# Editing a nanobody against a DNA repair methyltransferase

The target was methylated-DNA--protein-cysteine methyltransferase from the Terrabacteria group, possibly a single domain of it.

Target sequence: MDGAGFQGRVAAAVAAIPPGTVSTYGEVAVEAGFTTGASRAVGNVLQRVEGLPWWRVVTASGRLVPGLEERHAQLLRAEGVALSAGRVGLPGARRPASSARPPAGEHR

Starting nanobody, numbered sequentially along the chain: EVQLVESGGGQVETGGSLRLSCQASGSISSIKVIAWFRQRPGKEREFVATIRMSDGSTTYGSSVKGRFTISRDNAKSTVYLQMNSLKPEDTAVYYCYAFERRGGSWGQGTQVTVSS

The two are predicted to dock like this:
């Protein structure tokens, strides 16, 4: 089993996300049978495999795809997904409210 | 665990139609999604279509949207891929894939050849 096996498992996991819900990149990786360490590779599959509901996948903090935030939000709102401050609210997600600042040099 | 048997491949002229079948057996209650992929000569595998078993929702690859339809017959434990308006570019080995909690299973593949 090669890259097609990974691609197939990730594509199926993304396709299993119900309309009007979201999953994180890490959750997709685990659902596909890998670890959360495969989260970046999930992003690569979403770019390569056309037709997947990519807008249903967000970061662990609920962040949308950088550079595509308006389009991504539009697709999510069309499915009834609520956004707050440009992010999807996730169960168990911990915002860095106590620190209040993003890490220096990282604005993704 | 889960076994998949594809059928319905063959040779057809441009503009023609074929219906592929993917019959699942074994622990089929564990299947969450059934998908079709294809591998054209010299290319990576390409996503074609999915159907989610919980609610029947479907997704299609852009190159086949509007021409191909995935469907299921739960009584026969079978998922179909209806392929209409076939083009030479659709020539490929078509694979059925079942996604389940413990990983996934591929079928053996069925050849589709579309002649001019």
């Amino acid at each position: 089993m090669d890259g097609a096996g990974f691609q197939g498992r990730v594509a199926a996991a993304v396709a299993a996300i119900p309309p009007g819900t979201v999953s994180t990149y890490g959750e997709v990786a685990v659902e596909a049978g890998f670890t959360t360490g495969a989260s970046r590779a999930v992003g690569n599959v979403l770019q390569r495999v056309e037709g997947l509901p990519w807008w249903r996948v967000v970061t662990a903090s609920g962040r949308l795809v950088p550079g595509l935030e308006e389009r991504h939000a539009q697709l999510l709102r069309a499915e009834g997904v609520a956004l707050s401050a440009g992010r999807v609210g996730l169960p168990g997600a911990r915002r860095p409210a106590s620190s209040a600042r993003p890490p220096a040099g990282e604005h993704r | 665990e889960v076994q998949l048997v594809e059928s319905g491949g063959g040779q057809v002229e441009t503009g023609g139609s074929l219906r592929l079948s993917c019959q699942a057996s074994g622990s089929i209650s564990s299947i969450k999604v059934i998908a079709w992929f294809r591998q054209r000569p010299g290319k990576e595998r390409e996503f074609v279509a999915t159907i989610r078993m919980s609610d029947g929702s479907t997704t299609y690859g852009s190159s086949v949207k509007g021409r191909f339809t995935i469907s299921r017959d739960n009584a026969k434990s079978t998922v179909y891929l209806q392929m209409n308006s076939l083009k030479p570019e659709d020539t490929a080995v078509y694979y059925c894939y079942a996604f389940e909690r413990r990983g996934g299973s591929w079928g053996q593949g069925t050849q589709v050849t579309v002649s001019s």

All structures and binding outcomes here were computed, not measured.

## CDR2 and the target's R56

Given the edit T to D at position 59, the model expected improved binding over the starting design. With threonine at this CDR2 position, the binder had no reliable placement on the target. Aspartate formed a salt bridge with the target's R56, and that charge pairing plausibly helped settle the pose. This variant became the reference, the best design so far and the base for further edits.

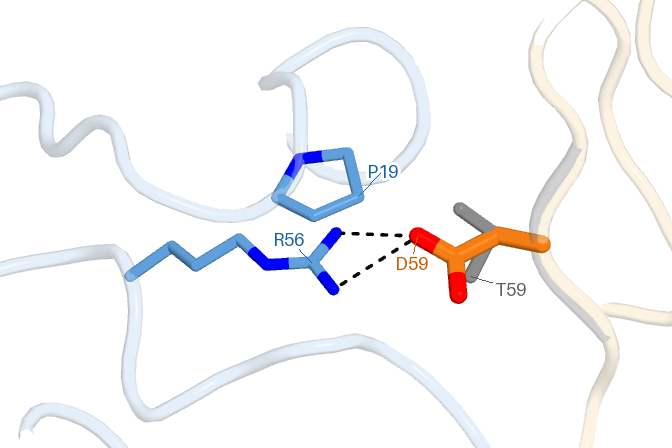
T to D at position 59, with the old binder laid onto the new pose: old side chain gray, new one orange, and target residues P19 and R56 blue. In every panel, a dashed line is a polar contact in that particular model; the text follows the consensus of the predictions, so the two can differ.

## CDR3 and the alanine-rich helix

With Y to F at position 97, the binder was predicted to hold the target about as tightly as the reference did. This CDR3 tyrosine had rested on the target's A12. Phenylalanine, the same ring without the hydroxyl, touched both R9 and A12. The extra contact brought no clear benefit, and the edit was not kept.

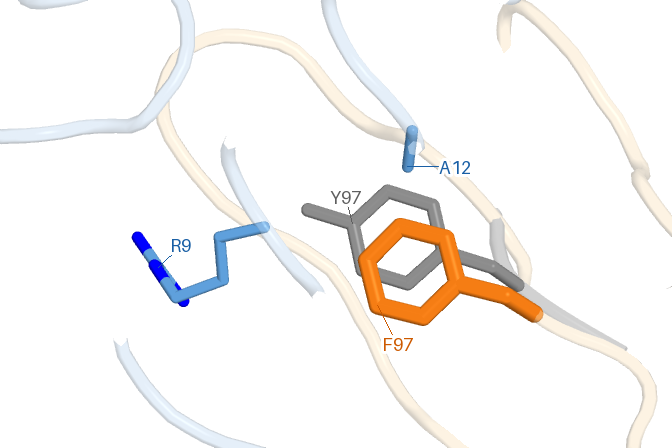
Y to F at position 97, beside target residues R9 and A12.

Predicted binding after F to I at position 99 was about the same. In CDR3, the phenylalanine had lain against the target's A13, A16 and E31. Isoleucine met A12 and A16 instead, while the binder's T50 picked up A15. One set of largely nonpolar contacts seemed to substitute for another, and the reference stood.

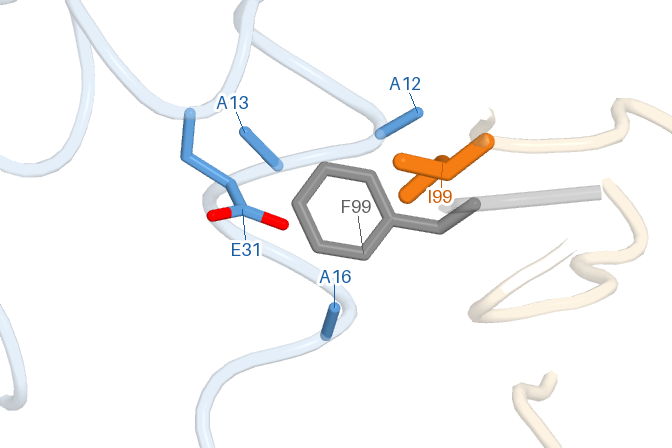
F to I at position 99, with target residues A12, A13, A16 and E31.

The modelled grip of the variant with R to G at position 102 neither tightened nor loosened appreciably. This CDR3 arginine had only grazed the target from V30 to G33, whereas glycine made a hydrogen bond to the target's E31, backbone to backbone. Elsewhere, binder F37 left target A12, and binder E44 lost its hydrogen bond to target Q7. Gains and losses may have cancelled, and the edit was dropped.

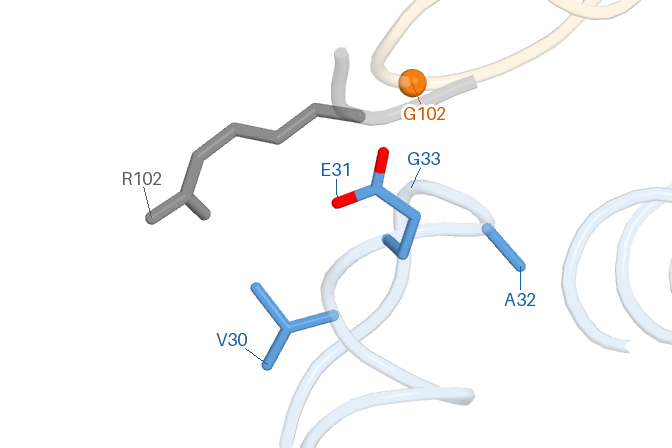
R to G at position 102, next to target residues V30, E31, A32 and G33.

Computed against the reference, F to L at position 99 was strongly positive for binding. Leucine traded the ring's contacts with A16 and E31 for the target's R9 and A12, keeping A13. Binder K32 gained a hydrogen bond to the target's E31 backbone. In the framework, F37 moved from target A12 to V49, and E44 from target Q7 to R48.

Alanines leave a helix with a shallow, nonpolar face, and leucine probably fitted it in a way that let the rest of the binder seat better. Shape appeared to matter, since the equally greasy isoleucine had brought no gain. This variant became the reference.

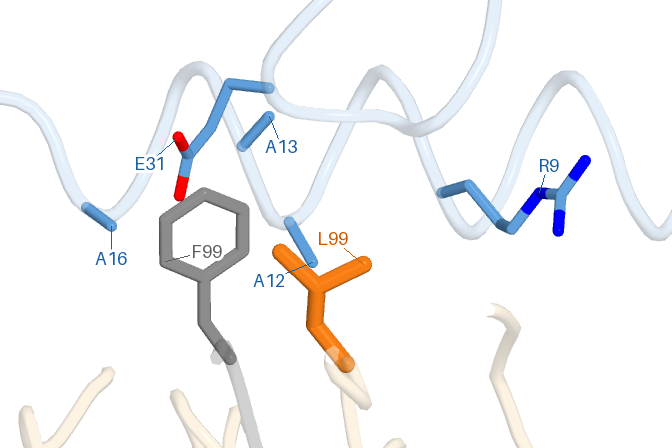
F to L at position 99, among target residues R9, A12, A13, A16 and E31.

## The three CDRs around A12 to A16

In the variant with V to I at position 33, predicted binding was diminished. Both residues at this CDR1 position sat on the target's A16, so the added carbon found no new partner. Meanwhile, binder R52 lost its packing on A16 and its hydrogen bond to the target's I17 backbone. The larger side chain may have crowded this neighbor, and valine stayed.

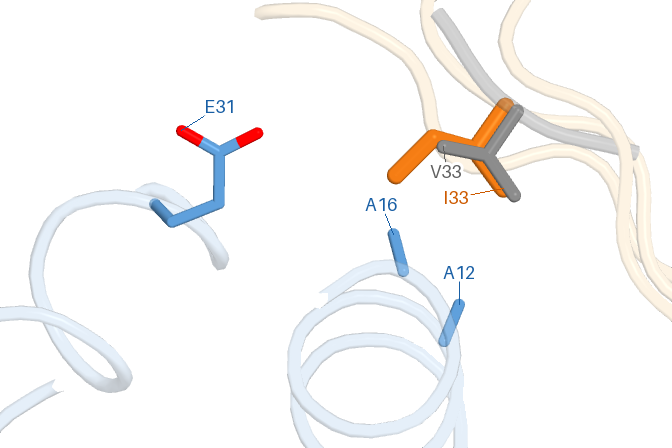
V to I at position 33, near target residues A12, A16 and E31.

Given L to Y at position 99, the model expected greatly diminished binding. Tyrosine gave up the target's R9 and A12, lay on A13 and A16, and hydrogen-bonded to E31. The pose shifted, and the binder's K32, F37 and E44 reverted to their behavior with phenylalanine at 99. An aromatic ring here seemed to impose the less favorable arrangement, even with a new hydrogen bond. Leucine remained.

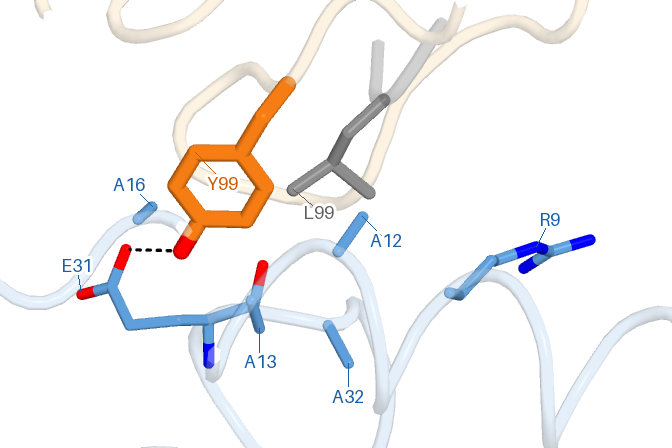
L to Y at position 99, with target residues R9, A12, A13, A16, E31 and A32.

With R to F at position 52, the binder was predicted to hold the target far more loosely. The CDR2 arginine had hydrogen-bonded to the backbone of the target's A16 and I17 and packed against A16 and P18, despite lying near the like-charged R56.

Phenylalanine covered A16 through P19 but could not donate hydrogen bonds. Binder T50 gained one to the target's A15 backbone, while K32, F37 and E44 slipped back to their earlier arrangement. Broader packing apparently could not replace arginine's polar hold, and the edit was discarded.

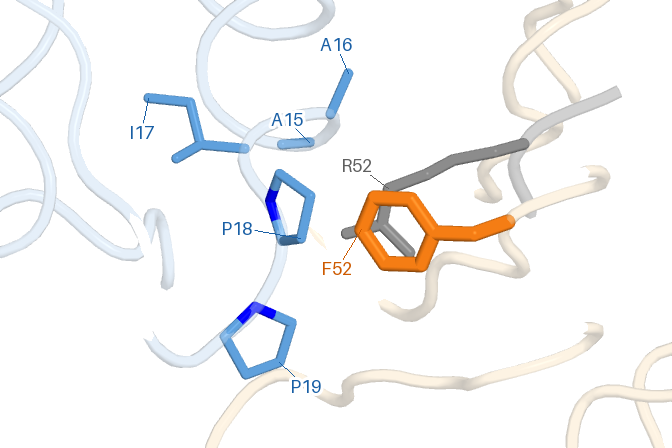
R to F at position 52, along target residues A15 to P19.

Predicted binding after T to G at position 50 was much weaker. The threonine, also in CDR2, had rested on the target's A15, and with glycine the model found no dependable pose. Removing the side chain may have left a gap or made the binder's backbone too flexible. Threonine was retained.

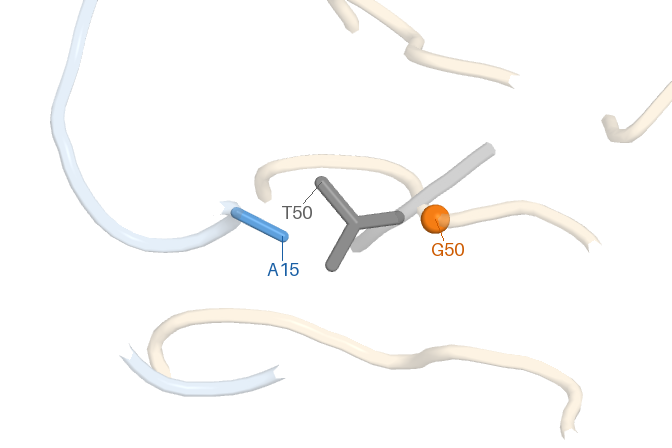
T to G at position 50, beside target residue A15.

## The surface around G8 and R9

The modelled grip of the variant with Y to I at position 97 loosened. In the current reference, tyrosine spanned the target's G8, R9 and A12 and hydrogen-bonded to the R9 backbone. Isoleucine reached only G8. Binder L99 also lost target R9, and binder K32 its bond to the E31 backbone. New contacts from the binder's F37, R52 and W106 did not compensate. A flat ring probably covered this patch better than a branched chain, and the edit was not kept.

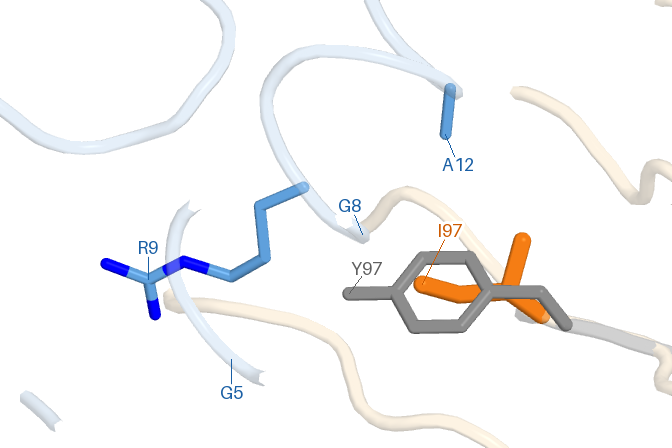
Y to I at position 97, facing target residues G5, G8, R9 and A12.

Computed against the reference, G to D at position 104 was strongly negative for binding. This CDR3 glycine had scarcely reached the target's R9. Aspartate pressed against that arginine but formed no salt bridge, despite the opposite charges. The contacts did not explain the drop, though the loop may have needed glycine's small size or flexibility. The reference was unchanged.

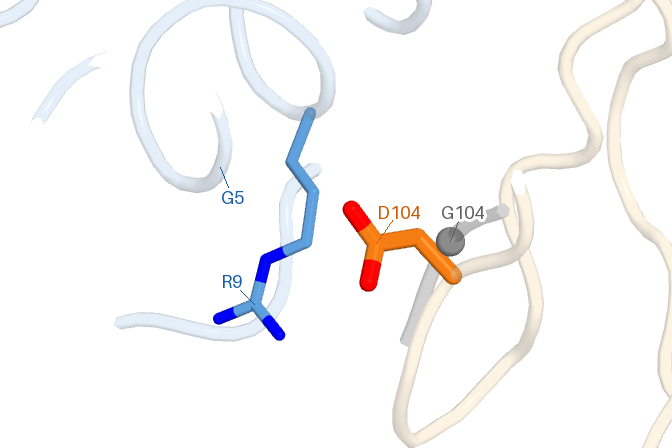
G to D at position 104, near target residues G5 and R9.

In the variant with Y to E at position 97, predicted binding was sharply diminished. The ring's coverage of the target's G8, R9 and A12 gave way to no trustworthy pose at all. Although R9 is positive, a carboxylate was likely a poor match for a patch that had been engaged mostly through packing. The edit was set aside.

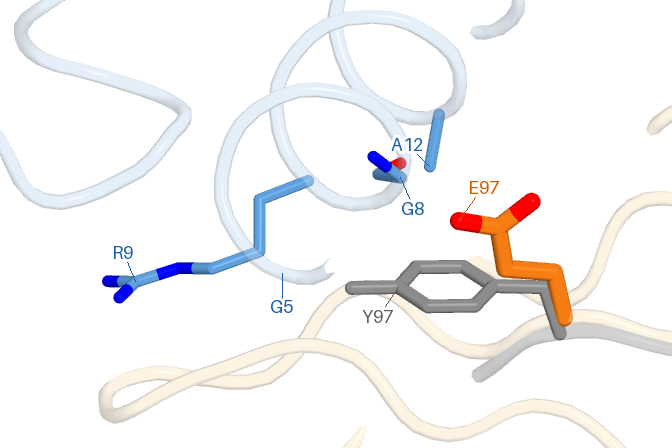
Y to E at position 97, with target residues G5, G8, R9 and A12.

## Contacts along the helix and into the loop beyond

Given R to G at position 52, the model expected greatly diminished binding. Glycine offered no side chain to bond with the target's A16 and I17 backbone or to lean on P18, and the binder could not be placed with confidence. Together with the phenylalanine variant, this suggested that arginine's reach and hydrogen bonding outweighed any repulsion from target R56. Arginine stayed.

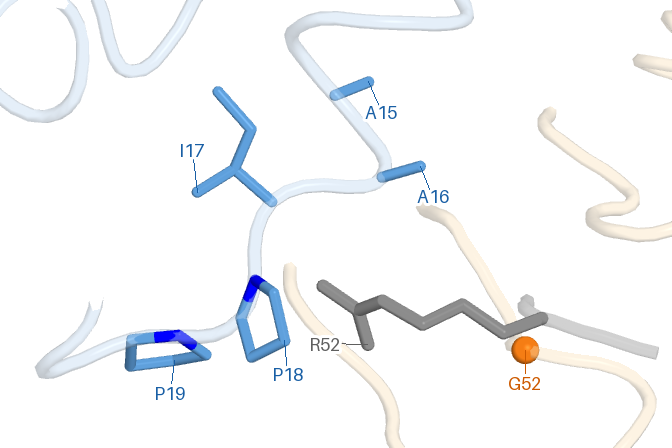
R to G at position 52, along target residues A15 to P19.

With Y to V at position 97, the binder was predicted to hold the target far more loosely. Valine touched only the target's A12, abandoning G8 and R9. Binder F37 gained target L52, but binder K32, R52 and L99 lost contacts with target E31, A16 and R9, respectively. Valine is smaller than isoleucine and fared worse, consistent with a need for broad coverage here. It was not adopted.

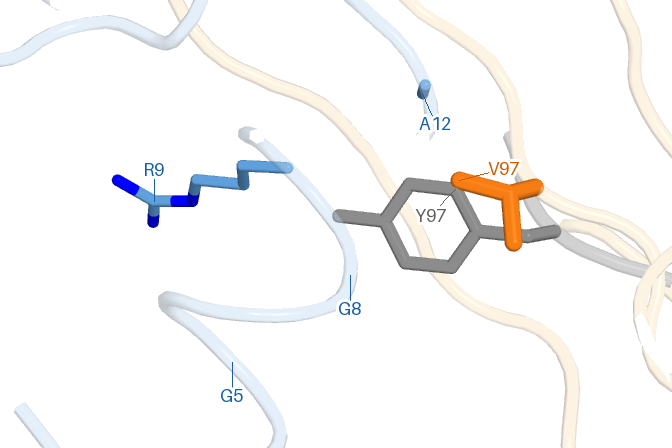
Y to V at position 97, facing target residues G5, G8, R9 and A12.

Predicted binding after T to I at position 50 was essentially the same. Isoleucine kept the contact with the target's A15 and extended to A16, while binder V33 lost its own contact with A16. Set beside the glycine result, this suggested that the position needed some bulk but not threonine's hydroxyl. The reference kept threonine.

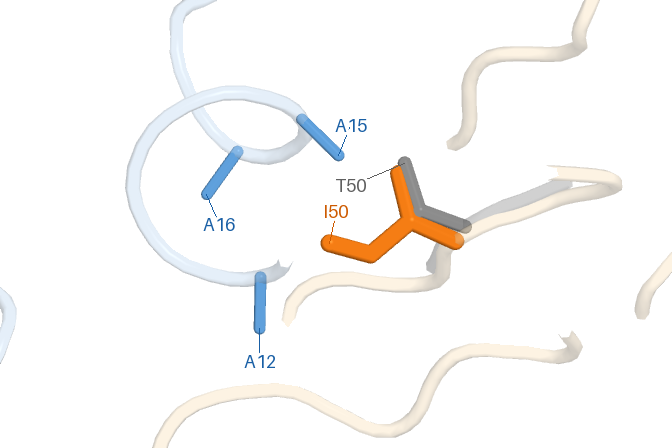
T to I at position 50, with target residues A12, A15 and A16.

## The two ends of the helix

The modelled grip of the variant with D to E at position 59 loosened greatly. Both acids formed a salt bridge with the target's R56, so the contacts alone did not account for the difference. Glutamate is a carbon longer and more flexible, and may have made the bridge with less favorable geometry. Aspartate remained.

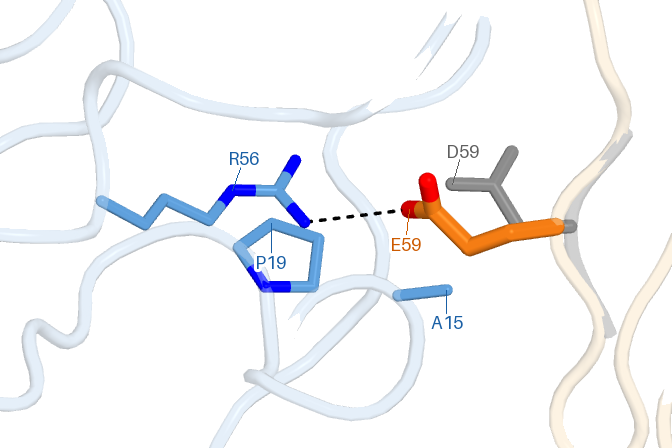
D to E at position 59, with the old binder laid onto the new pose, near target residues A15, P19 and R56.

Computed against the reference, G to E at position 104 was strongly negative for binding. Like aspartate, glutamate leaned on the target's R9 without a salt bridge, where glycine had hardly touched. Binder K32 also lost its hydrogen bond to the target's E31 backbone. Either the added bulk or the charge could have been responsible, and glycine was kept.

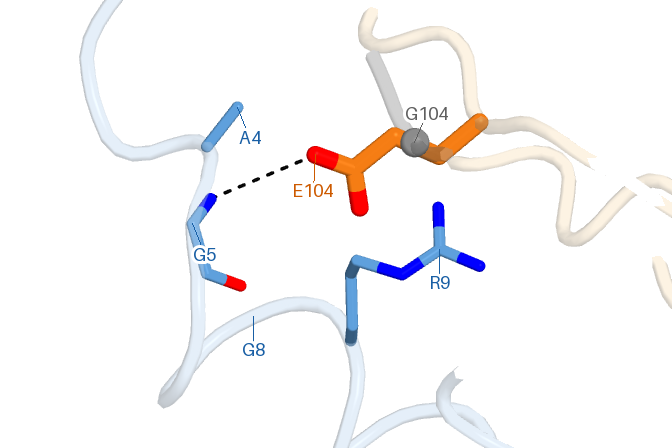
G to E at position 104, near target residues A4, G5, G8 and R9.

In the variant with Y to F at position 97, now made alongside L99, predicted binding was enhanced. Phenylalanine preserved the packing on the target's G8, R9 and A12 and gave up the hydrogen bond to the R9 backbone. Perhaps that bond had not repaid the cost of taking the hydroxyl out of water. The same edit had been neutral alongside F99, so its value appeared to depend on that neighbor. This variant became the reference.

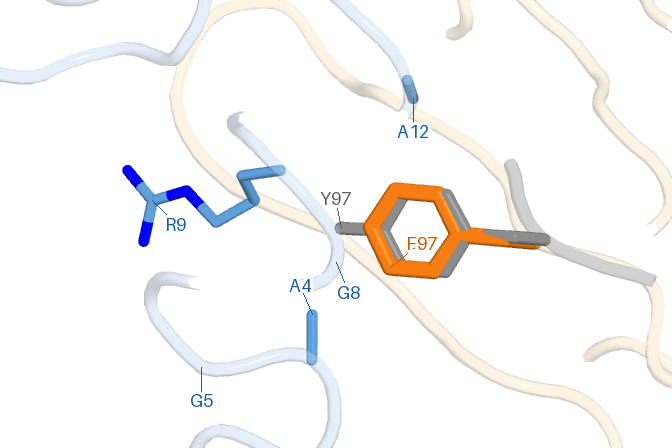
Y to F at position 97, with target residues A4, G5, G8, R9 and A12.

Given D to F at position 59, the model expected greatly diminished binding. Aspartate had packed against the target's P19 and paired with R56. Phenylalanine instead touched the target's A15 and P53, with no charge to offer. In the framework, E44 lost target R48, and R45 lost its backbone hydrogen bond with target E50. Nonpolar contact seemed a poor exchange for a short, well-placed acid, and the edit was dropped.

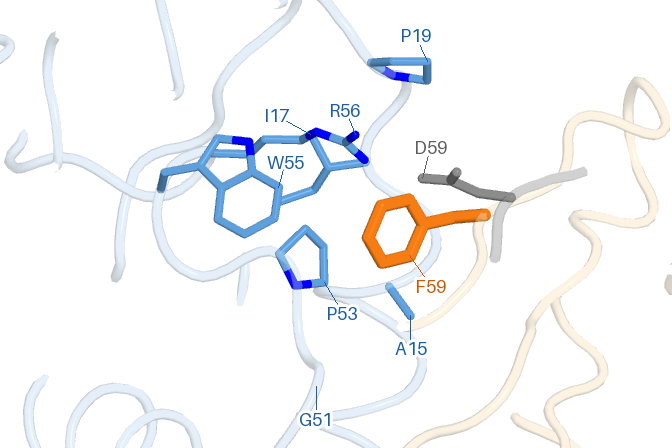
D to F at position 59, among target residues A15, I17, P19, G51, P53, W55 and R56.

## The whole interface

The best design carried T to D at position 59, F to L at position 99 and Y to F at position 97. It had a confidently modelled interface and was predicted to bind far better than the start.

Final sequence: EVQLVESGGGQVETGGSLRLSCQASGSISSIKVIAWFRQRPGKEREFVATIRMSDGSTDYGSSVKGRFTISRDNAKSTVYLQMNSLKPEDTAVYYCFALERRGGSWGQGTQVTVSS

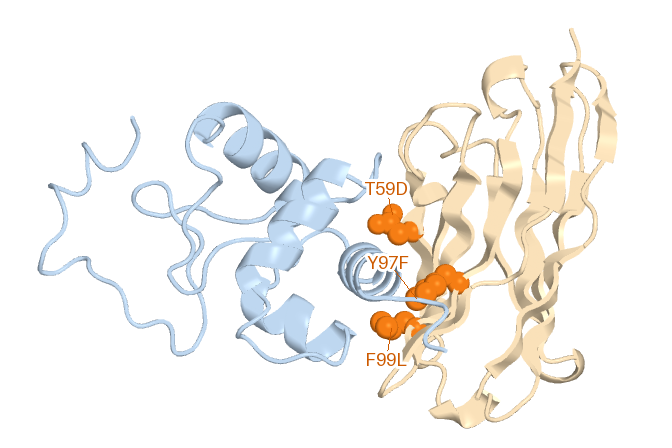
The final complex, with the target pale blue, the binder pale orange and the side chains that differ from the start as orange spheres.

## What this target wants from a binder

The predictions favored close nonpolar coverage of the target helix from G8 to A16. That meant a ring at binder position 97, preferably phenylalanine when paired with leucine at 99, along with valine at 33 and threonine or isoleucine at 50. At the helix's end, they favored R52 for hydrogen bonding to the target backbone, and the short acid D59 for pairing with target R56.

Unedited binder residues completed the modelled interface. K32 formed a salt bridge with target E31, and E44 with target R48. F37 packed on the target's A11 and V49, F47 on A15, G51 and L52, and W106 on G8, while R45 and F47 made backbone hydrogen bonds with target E50.

The predictions argued against aromatic rings at binder position 99, branched or acidic residues at 97, isoleucine at 33, glycine at 50, glycine or phenylalanine at 52, glutamate or phenylalanine at 59, and acids in place of G104. A nearby opposite charge or an extra contact was not enough: the favored side chains also appeared to have the right length and shape to leave their neighbors well seated.